# Sequence changes in a minibinder against the mouse CD3 epsilon Ig-like domain

The target is the Ig-like domain of the mouse T-cell surface glycoprotein CD3 epsilon chain.

Target sequence: DAENIEYKVSISGTSVELTCPLDSDENLKWEKNGQELPQKHDKHLVLQDFSEVEDSGYYVCYTPASNKNTYLYLKAR

Starting binder sequence: GSLNNVVDIERPKETLKEAEKRLEEIKKEAEKEPDVLYPEFRIFEVEDEKDGKIRYYVLTSRIYEDNQ

The two are predicted to dock like this:
């Protein structure tokens, strides 16, 4: 089912966790709306105190070995 | 083209019954979109730290191809 396409999203408390679908996390980076998220290199990106206004948007994870093939559009309403 | 994964997190419901009803409505609407893959429909039960109440988030995930 997971072909490096589906991001996993989970909710706990006031946090939302995004899980990158890539097989490798070597030198992994995240971008939000085209801007790199500094110091975010884990396959699991935690959005603390999740806010629909501030945290909705387009996310992508990638490594030097991968292409940015699949974006996550996270919509909170 | 590239693929897009869209995840919707709706405002939480105060009861599981309301969340289940909303999720069924979403599933019915999803049946009208045969070209869209829906890999996940889920309800998250979350204790709200601000008031200690349990709230139920309805989450849906879908995938479609973009012509970028």
């Amino acid at each position: 089912d997971a072909e490096n396409i589906e991001y996993k999203v989970s909710i706990s408390g006031t946090s939302v966790e995004l899980t990158c679908p890539l097989d490798s996390d070597e030198n992994l980076k995240w971008e939000k709306n085209g801007q790199e998220l500094p110091q975010k290199h884990d396959k699991h990106l935690v959005l603390q105190d999740f806010s629909e206004v501030e945290d909705s948007g387009y996310y992508v994870c990638y490594t030097p070995a991968s292409n940015k093939n699949t974006y996550l559009y996270l919509k909170a309403r | 083209g590239s693929l897009n994964n869209v995840v919707d997190i709706e405002r939480p419901k105060e009861t599981l019954k309301e969340a289940e009803k909303r999720l069924e409505e979403i599933k019915k609407e999803a049946e009208k979109e045969p070209d869209v893959l829906y890999p996940e429909f889920r309800i998250f039960e979350v204790e709200d730290e601000k008031d200690g109440k349990i709230r139920y988030y309805v989450l849906t995930s879908r995938i479609y191809e973009d012509n970028q």

Every structure described here, and every effect of a sequence change on binding, is computed by a predictive model; none is measured.

## Round 1: glutamine in place of Asn5, tyrosine in place of Phe44

The first parent is the starting binder. Asn5 lies in its first strand, where the side chain hydrogen-bonds to the backbone of the target's Tyr7 and rests against Tyr7 and Leu72. Phe44, in the second strand, covers the target's Ser10 and Ile11. With glutamine at 5 and tyrosine at 44, the binder is now predicted to bind the target more readily, and it becomes the new parent. Gln5 keeps the contacts of Asn5 and also reaches the target's Glu6. Tyr44 still covers Ser10 and Ile11 and adds a hydrogen bond to the backbone of Val9. The likely gain is extra polar contact without loss of packing, though the pair does not show which substitution matters more.

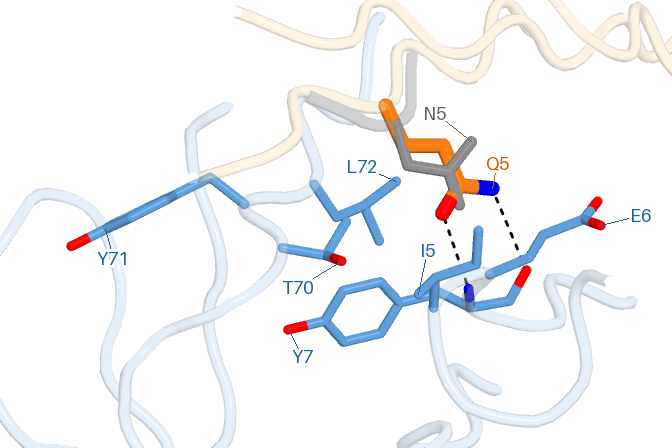
Glutamine (orange) in place of Asn5 (gray), with the target's Ile5, Glu6, Tyr7, Thr70, Tyr71 and Leu72 in blue. Each close-up shows one of several predicted models, with close polar atoms joined by dashes; some don't hold up in repeat predictions, and the text doesn't count them.

## Round 2: methionine in place of Ile9, aspartate in place of Glu40

Ile9, in the first strand, sits against the target's Ile11, Val16 and Leu74, while its backbone pairs with Lys75 and Arg77. Glu40, in the second strand, lies near the target's Glu6, a residue of the same charge. If the parent is edited by these two substitutions, it is predicted to bind the target about as strongly as before, so the parent stays unchanged. Met9 keeps Ile11 and Val16, gives up Leu74, and touches Phe50 and Ala76 instead. Asp40 remains close to Glu6. Both substitutions preserve the general character of the side chain, hydrophobic at 9 and acidic at 40, which probably explains the small effect.

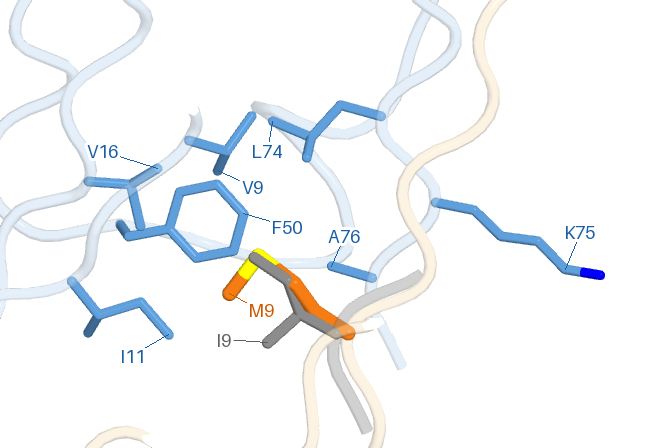
Methionine in place of Ile9, with the target's Val9, Ile11, Val16, Phe50, Leu74, Lys75 and Ala76.

## Round 3: aspartate in place of Gln5, isoleucine in place of Tyr44

Both positions changed in the first round change again. Gln5 touches the target's Glu6, Tyr7 and Leu72 and hydrogen-bonds to the backbone of Tyr7; Tyr44 covers Ser10 and Ile11 and hydrogen-bonds to the backbone of Val9. Evaluated together, the two substitutions are predicted to hurt binding badly, and the parent is kept. The model no longer places either new side chain against the target with confidence. Aspartate brings a negative charge towards Glu6, and isoleucine cannot make a side-chain hydrogen bond. Either could contribute, and the pair does not separate them.

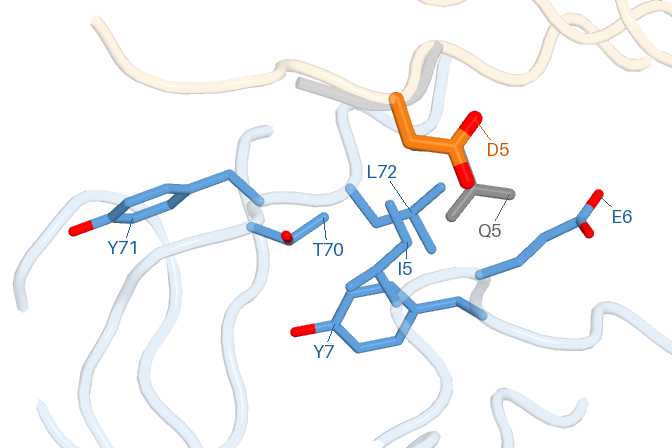
Aspartate in place of Gln5, with the target's Ile5, Glu6, Tyr7, Thr70, Tyr71 and Leu72.

## Round 4: aspartate in place of Asn4

Asn4 is also in the first strand, but its side chain makes only a marginal contact with the target's Tyr71. The substitution is predicted to be neutral for binding, and the parent carries on without it. Asp4 touches Tyr71 just as lightly. A side chain with so little contact probably has little influence, even when it gains a charge.

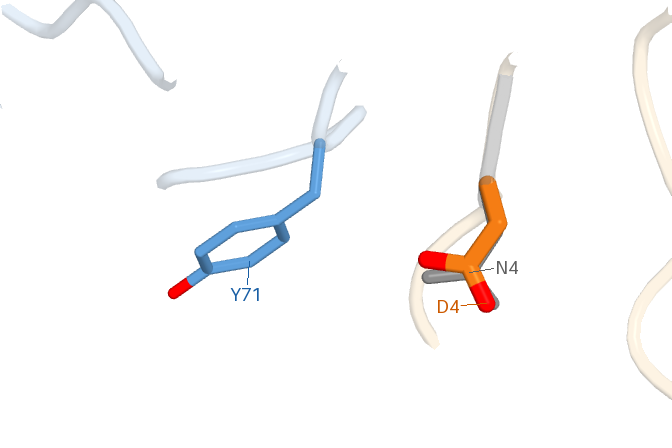
Aspartate in place of Asn4, with the target's Tyr71.

## Round 5: arginine in place of Gln5

This round changes position 5 alone. The parent's Gln5 lies against the target's Glu6, Tyr7 and Leu72, hydrogen-bonds to the backbone of Tyr7, and pairs through its own backbone with Tyr71 and Tyr73. For this binder, arginine at position 5 is predicted to hinder binding severely, and glutamine is retained. The model finds no reliable placement for the new side chain at the interface. Arginine's positive charge might have been expected to suit Glu6, so opposite charge alone is evidently not enough here; the likelier cost is a long, charged side chain where a neutral one fits.

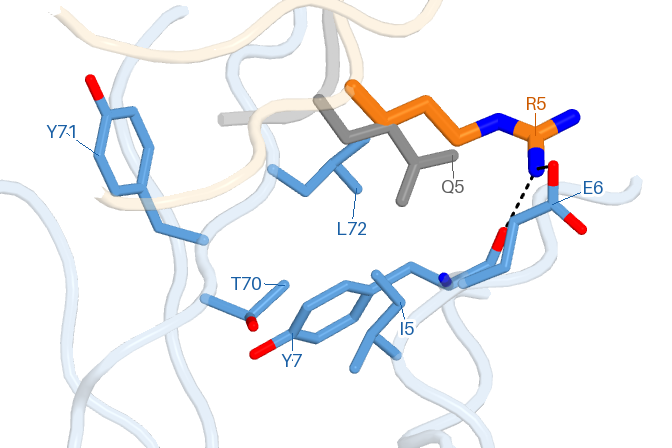
Arginine in place of Gln5, with the target's Ile5, Glu6, Tyr7, Thr70, Tyr71 and Leu72.

## Round 6: tryptophan in place of Asp8, tyrosine in place of Glu40

Asp8, in the first strand, lies against the target's Lys75, and Glu40 sits near Glu6. With both substitutions made, the binder is now predicted to bind the target less readily, and the parent is unchanged. This happens despite added contact: Trp8 touches Lys75 and Arg77, Tyr40 touches Glu6 and hydrogen-bonds to the backbone of Val9, and the backbone of the binder's Arg11 pairs with Arg77. One plausible cost is the loss of a negative charge at 8, beside two positively charged target residues, but the two substitutions are not separated.

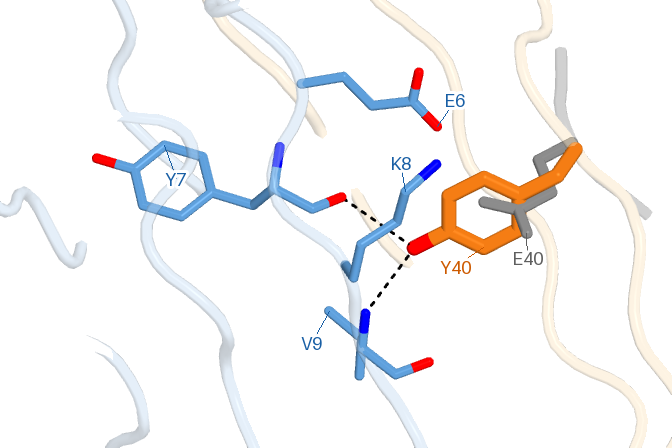
Tyrosine in place of Glu40, with the target's Glu6, Tyr7, Lys8 and Val9.

## Round 7: asparagine in place of Asp8, tryptophan in place of Leu59

Asp8 again starts out against the target's Lys75. Leu59, in the third strand, covers Val9. If the parent is edited by both substitutions, it is predicted to bind the target far less strongly, and neither is kept. The contacts do not account for this: Asn8 touches Lys75 and Arg77, Trp59 still covers Val9, the binder's Tyr38 reaches Ala2, and the backbone of Arg11 pairs with Arg77. Asparagine does remove a negative charge facing basic residues, and tryptophan is much bulkier than leucine, so either change may be at fault.

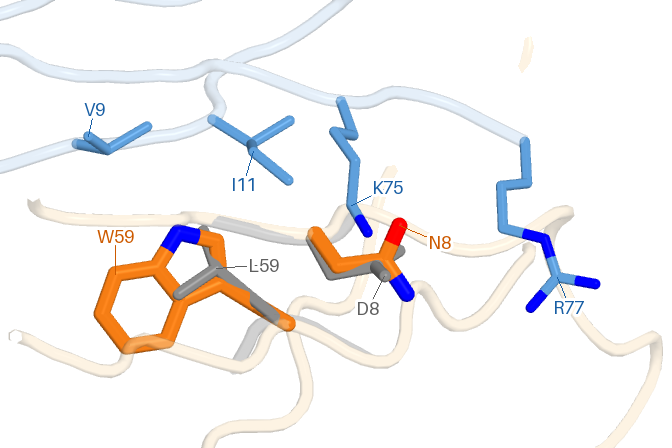
Asparagine in place of Asp8 and tryptophan in place of Leu59, with the target's Val9, Ile11, Lys75 and Arg77.

## Round 8: serine in place of Gly1

Gly1 is the binder's first residue, in a loop, and makes no lasting contact with the target. Evaluated for binding, the substitution is predicted neither to help nor to hurt, and glycine stays. Ser1 makes no lasting contact either, which fits a small change at a free chain end.

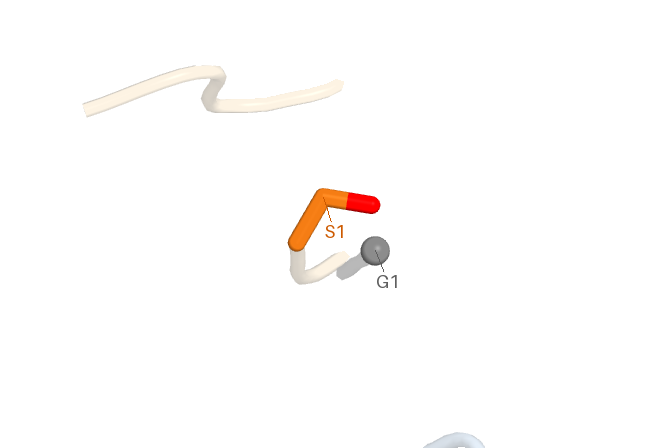
Serine in place of Gly1, with no target residue close enough to be drawn.

## Round 9: serine in place of Glu47

Glu47 lies in the second strand but does not touch the target in any consistent way. Replacing it with serine is predicted to be neutral for binding, so the parent remains as it was. Ser47 is equally detached. Nearby, the binder's Glu40 now forms a salt bridge with the target's Lys8, while Arg42 comes close to that same lysine with a like charge. These opposing charge effects may roughly cancel.

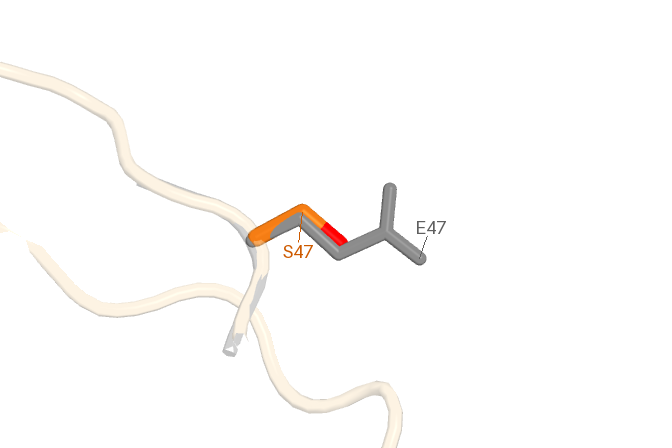
Serine in place of Glu47, with no target residue close enough to be drawn.

## Round 10: lysine in place of Glu14, serine in place of Thr60

Glu14 is in the loop after the first strand, and Thr60 is in the third strand. Neither has a steady contact with the target. For this binder, the two substitutions together are predicted to help binding, and both are carried into the new parent. Neither Lys14 nor Ser60 gains a steady contact, so the interface does not explain the improvement, nor can it be assigned to one of them.

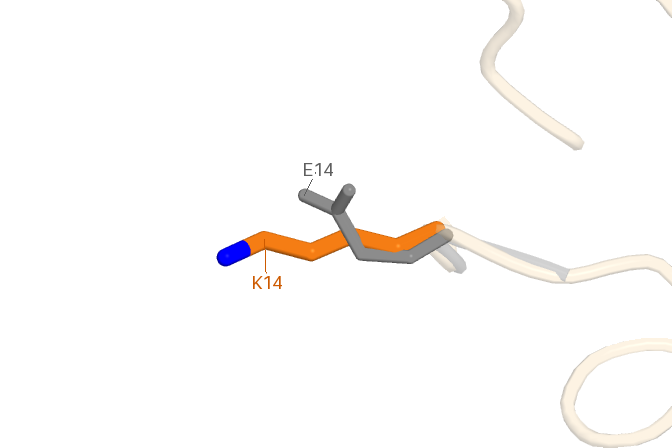
Lysine in place of Glu14, with no target residue close enough to be drawn.

## Round 11: leucine in place of Val7, methionine in place of Ile9

Val7 and Ile9 both point from the first strand into the target's hydrophobic surface, Val7 against Val9, Leu72 and Leu74, and Ile9 against Ile11, Val16 and Leu74. With both replaced, the binder is now predicted to bind the target less readily, and the parent is retained. Leu7 loses Leu72; Met9 loses Val16 and Leu74 but touches Phe50; the neighboring Asp8 loses Lys75. The backbone pairing survives, so poorer side-chain packing is the likely cause. Methionine at 9 is tolerated in Round 2, which casts some suspicion on leucine at 7 without proving it.

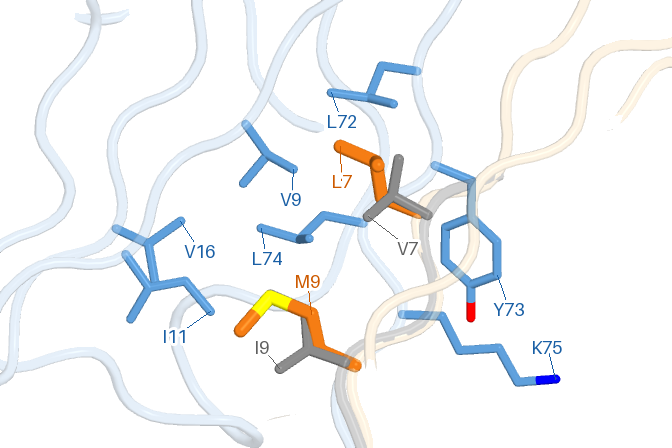
Leucine in place of Val7 and methionine in place of Ile9, with the target's Val9, Ile11, Val16, Leu72, Tyr73, Leu74 and Lys75.

## Round 12: alanine in place of Val36

Val36 lies in the loop between the helix and the second strand, with no steady contact to the target. If the parent is edited by this single substitution, it is predicted to bind the target more strongly, and alanine enters the new parent. Ala36 does not touch the target steadily either. The benefit belongs to this substitution, but the contacts do not reveal its origin.

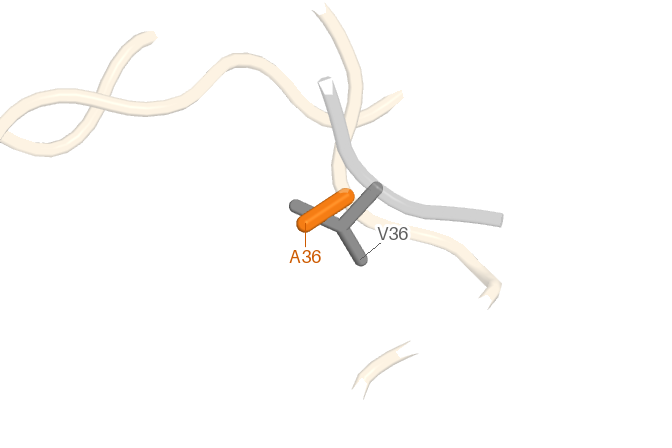
Alanine in place of Val36, with no target residue close enough to be drawn.

## Round 13: leucine in place of Ile26, glycine in place of Glu40

Ile26 belongs to the helix and does not meet the target. Glu40 again sits near the like-charged Glu6. Evaluated together, the substitutions are predicted neither to help nor to hurt binding, and the parent is unchanged. Leu26 remains away from the target, and Gly40 has no steady contact with it. Relieving the charge clash at 40 therefore brings no visible benefit, perhaps because that clash costs little.

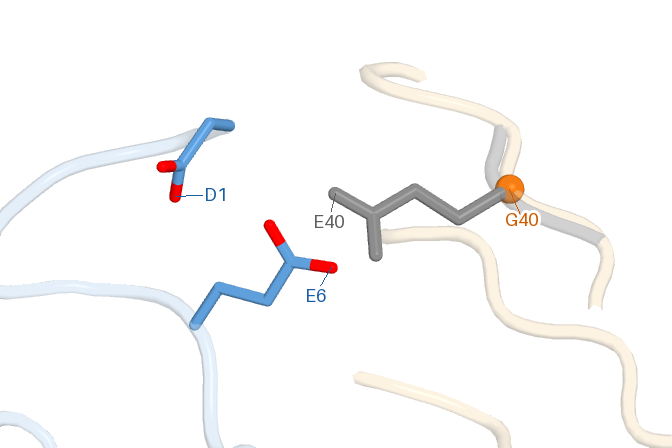
Glycine in place of Glu40, with the target's Asp1 and Glu6.

## Round 14: arginine in place of Glu10, glutamate in place of Arg22

Glu10, at the end of the first strand, only grazes the target's Arg77, and Arg22, in the helix, makes no steady contact. This exchange of charges is predicted to be unfavorable for binding, and the parent is kept. Arg10 now lies against Arg77, while Glu22 stays clear of the target and the binder's Val46 gains contact with Ser12. Two positive charges side by side at 10 and 77 are a likely cost, although the change at 22 cannot be excluded.

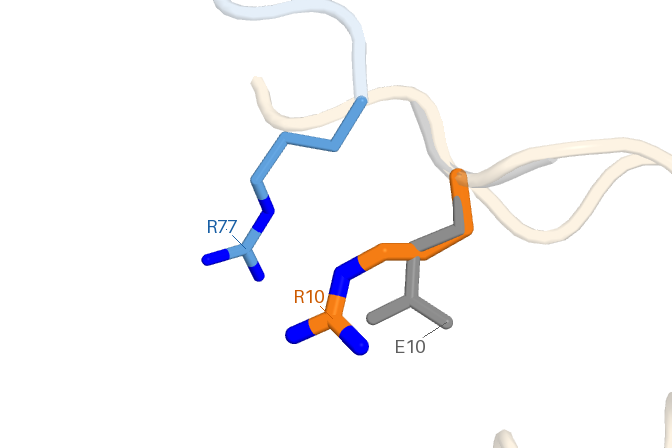
Arginine in place of Glu10, with the target's Arg77.

## Round 15: leucine in place of Tyr57, phenylalanine in place of Leu59

These neighbors in the third strand cover the target's Ile11 and Val9 respectively. For this binder, the pair is predicted to hinder binding, and the parent retains Tyr57 and Leu59. Leu57 still touches Ile11 and Phe59 still touches Val9. The losses lie in the second strand, where Tyr44 leaves Ser10 and Val46 leaves Ile11 and Gly13, while Glu49 gains Thr14. The altered side-chain sizes probably disturb the packing next door.

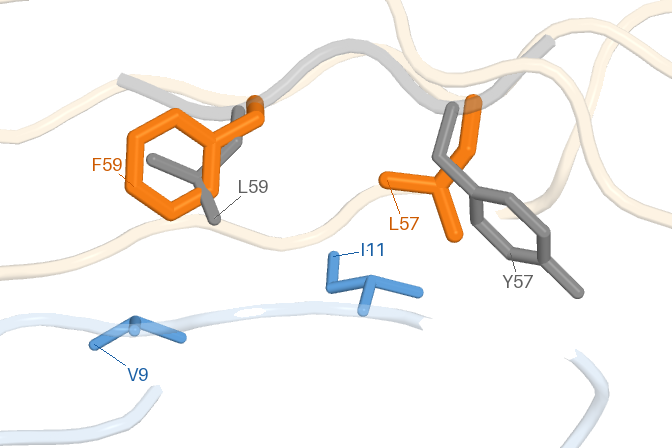
Leucine in place of Tyr57 and phenylalanine in place of Leu59, with the target's Val9 and Ile11.

## Round 16: tyrosine in place of Gln5

Position 5 is tested alone once more, with Gln5 still against Glu6, Tyr7 and Leu72 and hydrogen-bonded to the backbone of Tyr7. With tyrosine there, the binder is now predicted to bind the target much less readily, and glutamine stays. Yet Tyr5 reproduces every one of glutamine's contacts, including the hydrogen bond; the only loss is between the binder's Tyr38 and the target's Ala2. The contacts do not explain so large an effect, though the bulk of an aromatic ring may be poorly accommodated.

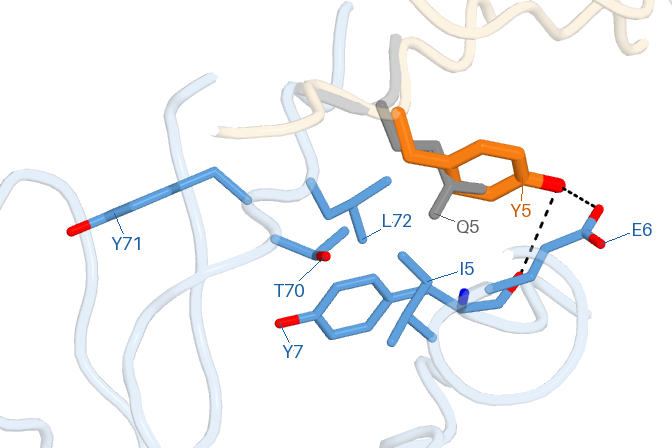
Tyrosine in place of Gln5, with the target's Ile5, Glu6, Tyr7, Thr70, Tyr71 and Leu72.

## Round 17: asparagine in place of Gln5, asparagine in place of Asp8

The first substitution restores the starting residue at position 5. The second replaces Asp8, which in this parent forms a salt bridge with the target's Lys75. If the parent is edited by both, it is predicted to bind the target far less strongly, and neither is adopted. Asn5 keeps its hydrogen bond to the backbone of Tyr7 but loses Glu6. Asn8 still touches Lys75 but, being neutral, cannot form the salt bridge. Tyr38 also loses Ala2, and Arg62 moves away from Lys75. The missing salt bridge is a likely contributor, but the shares of the two positions remain unknown.

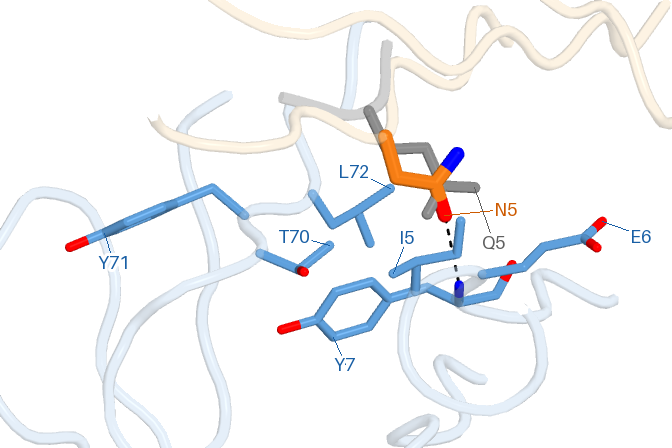
Asparagine in place of Gln5, with the target's Ile5, Glu6, Tyr7, Thr70, Tyr71 and Leu72.

## The final design

The best design is the parent that emerges from Round 12. It differs from the starting binder by Gln5, Lys14, Ala36, Tyr44 and Ser60, and is predicted to bind far more strongly.

Final binder sequence: GSLNQVVDIERPKKTLKEAEKRLEEIKKEAEKEPDALYPEFRIYEVEDEKDGKIRYYVLSSRIYEDNQ

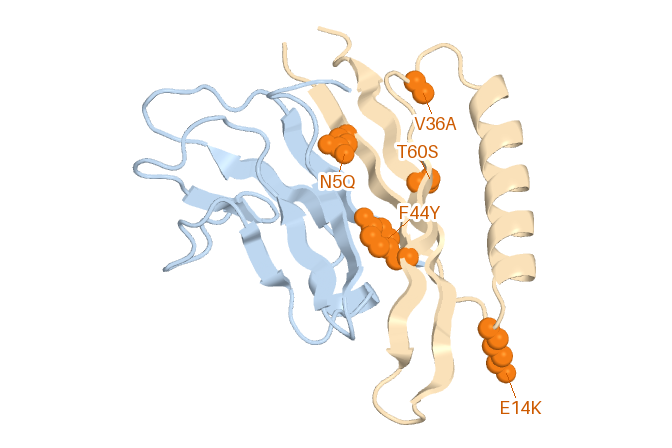
The whole final complex, with the target in pale blue, the binder in pale orange, and the side chains that differ from the start as orange spheres.

## What this target wants from a binder

The predictions favor a first strand that pairs through its backbone with the target's edge from Asn69 to Arg77, and whose side chains match what they meet. Position 5 is the most sensitive one tested. Glutamine is the best choice seen; arginine and tyrosine are each predicted to be severely harmful alone, and aspartate and asparagine appear only in harmful pairs. A neutral, polar side chain of glutamine's length is the safest reading.

Positions 7 and 9 need compact hydrophobic side chains against Val9, Ile11, Val16, Leu72 and Leu74. Methionine at 9 is tolerated in one pairing, while leucine at 7 remains suspect. At position 8, an acidic residue suits Lys75: every pair that removes it is predicted to weaken binding, although no round tests it alone. Near Arg77, adding positive charge at position 10 looks unwise.

In the second and third strands, the predictions favor Tyr44, which combines packing with a hydrogen bond, and Tyr57 and Leu59 over the bulkier or smaller replacements tried, again only in pairs. Position 40 is forgiving: aspartate and glycine are both tolerated in company, and tyrosine's extra contacts do not rescue the pair that contains it.

Finally, contact is not the whole story. Alanine at 36, and lysine at 14 together with serine at 60, are predicted to help without touching the target steadily, whereas tyrosine at 5 fails with its contacts intact. Positions away from the interface deserve testing, and added contacts should not be taken as proof of better binding.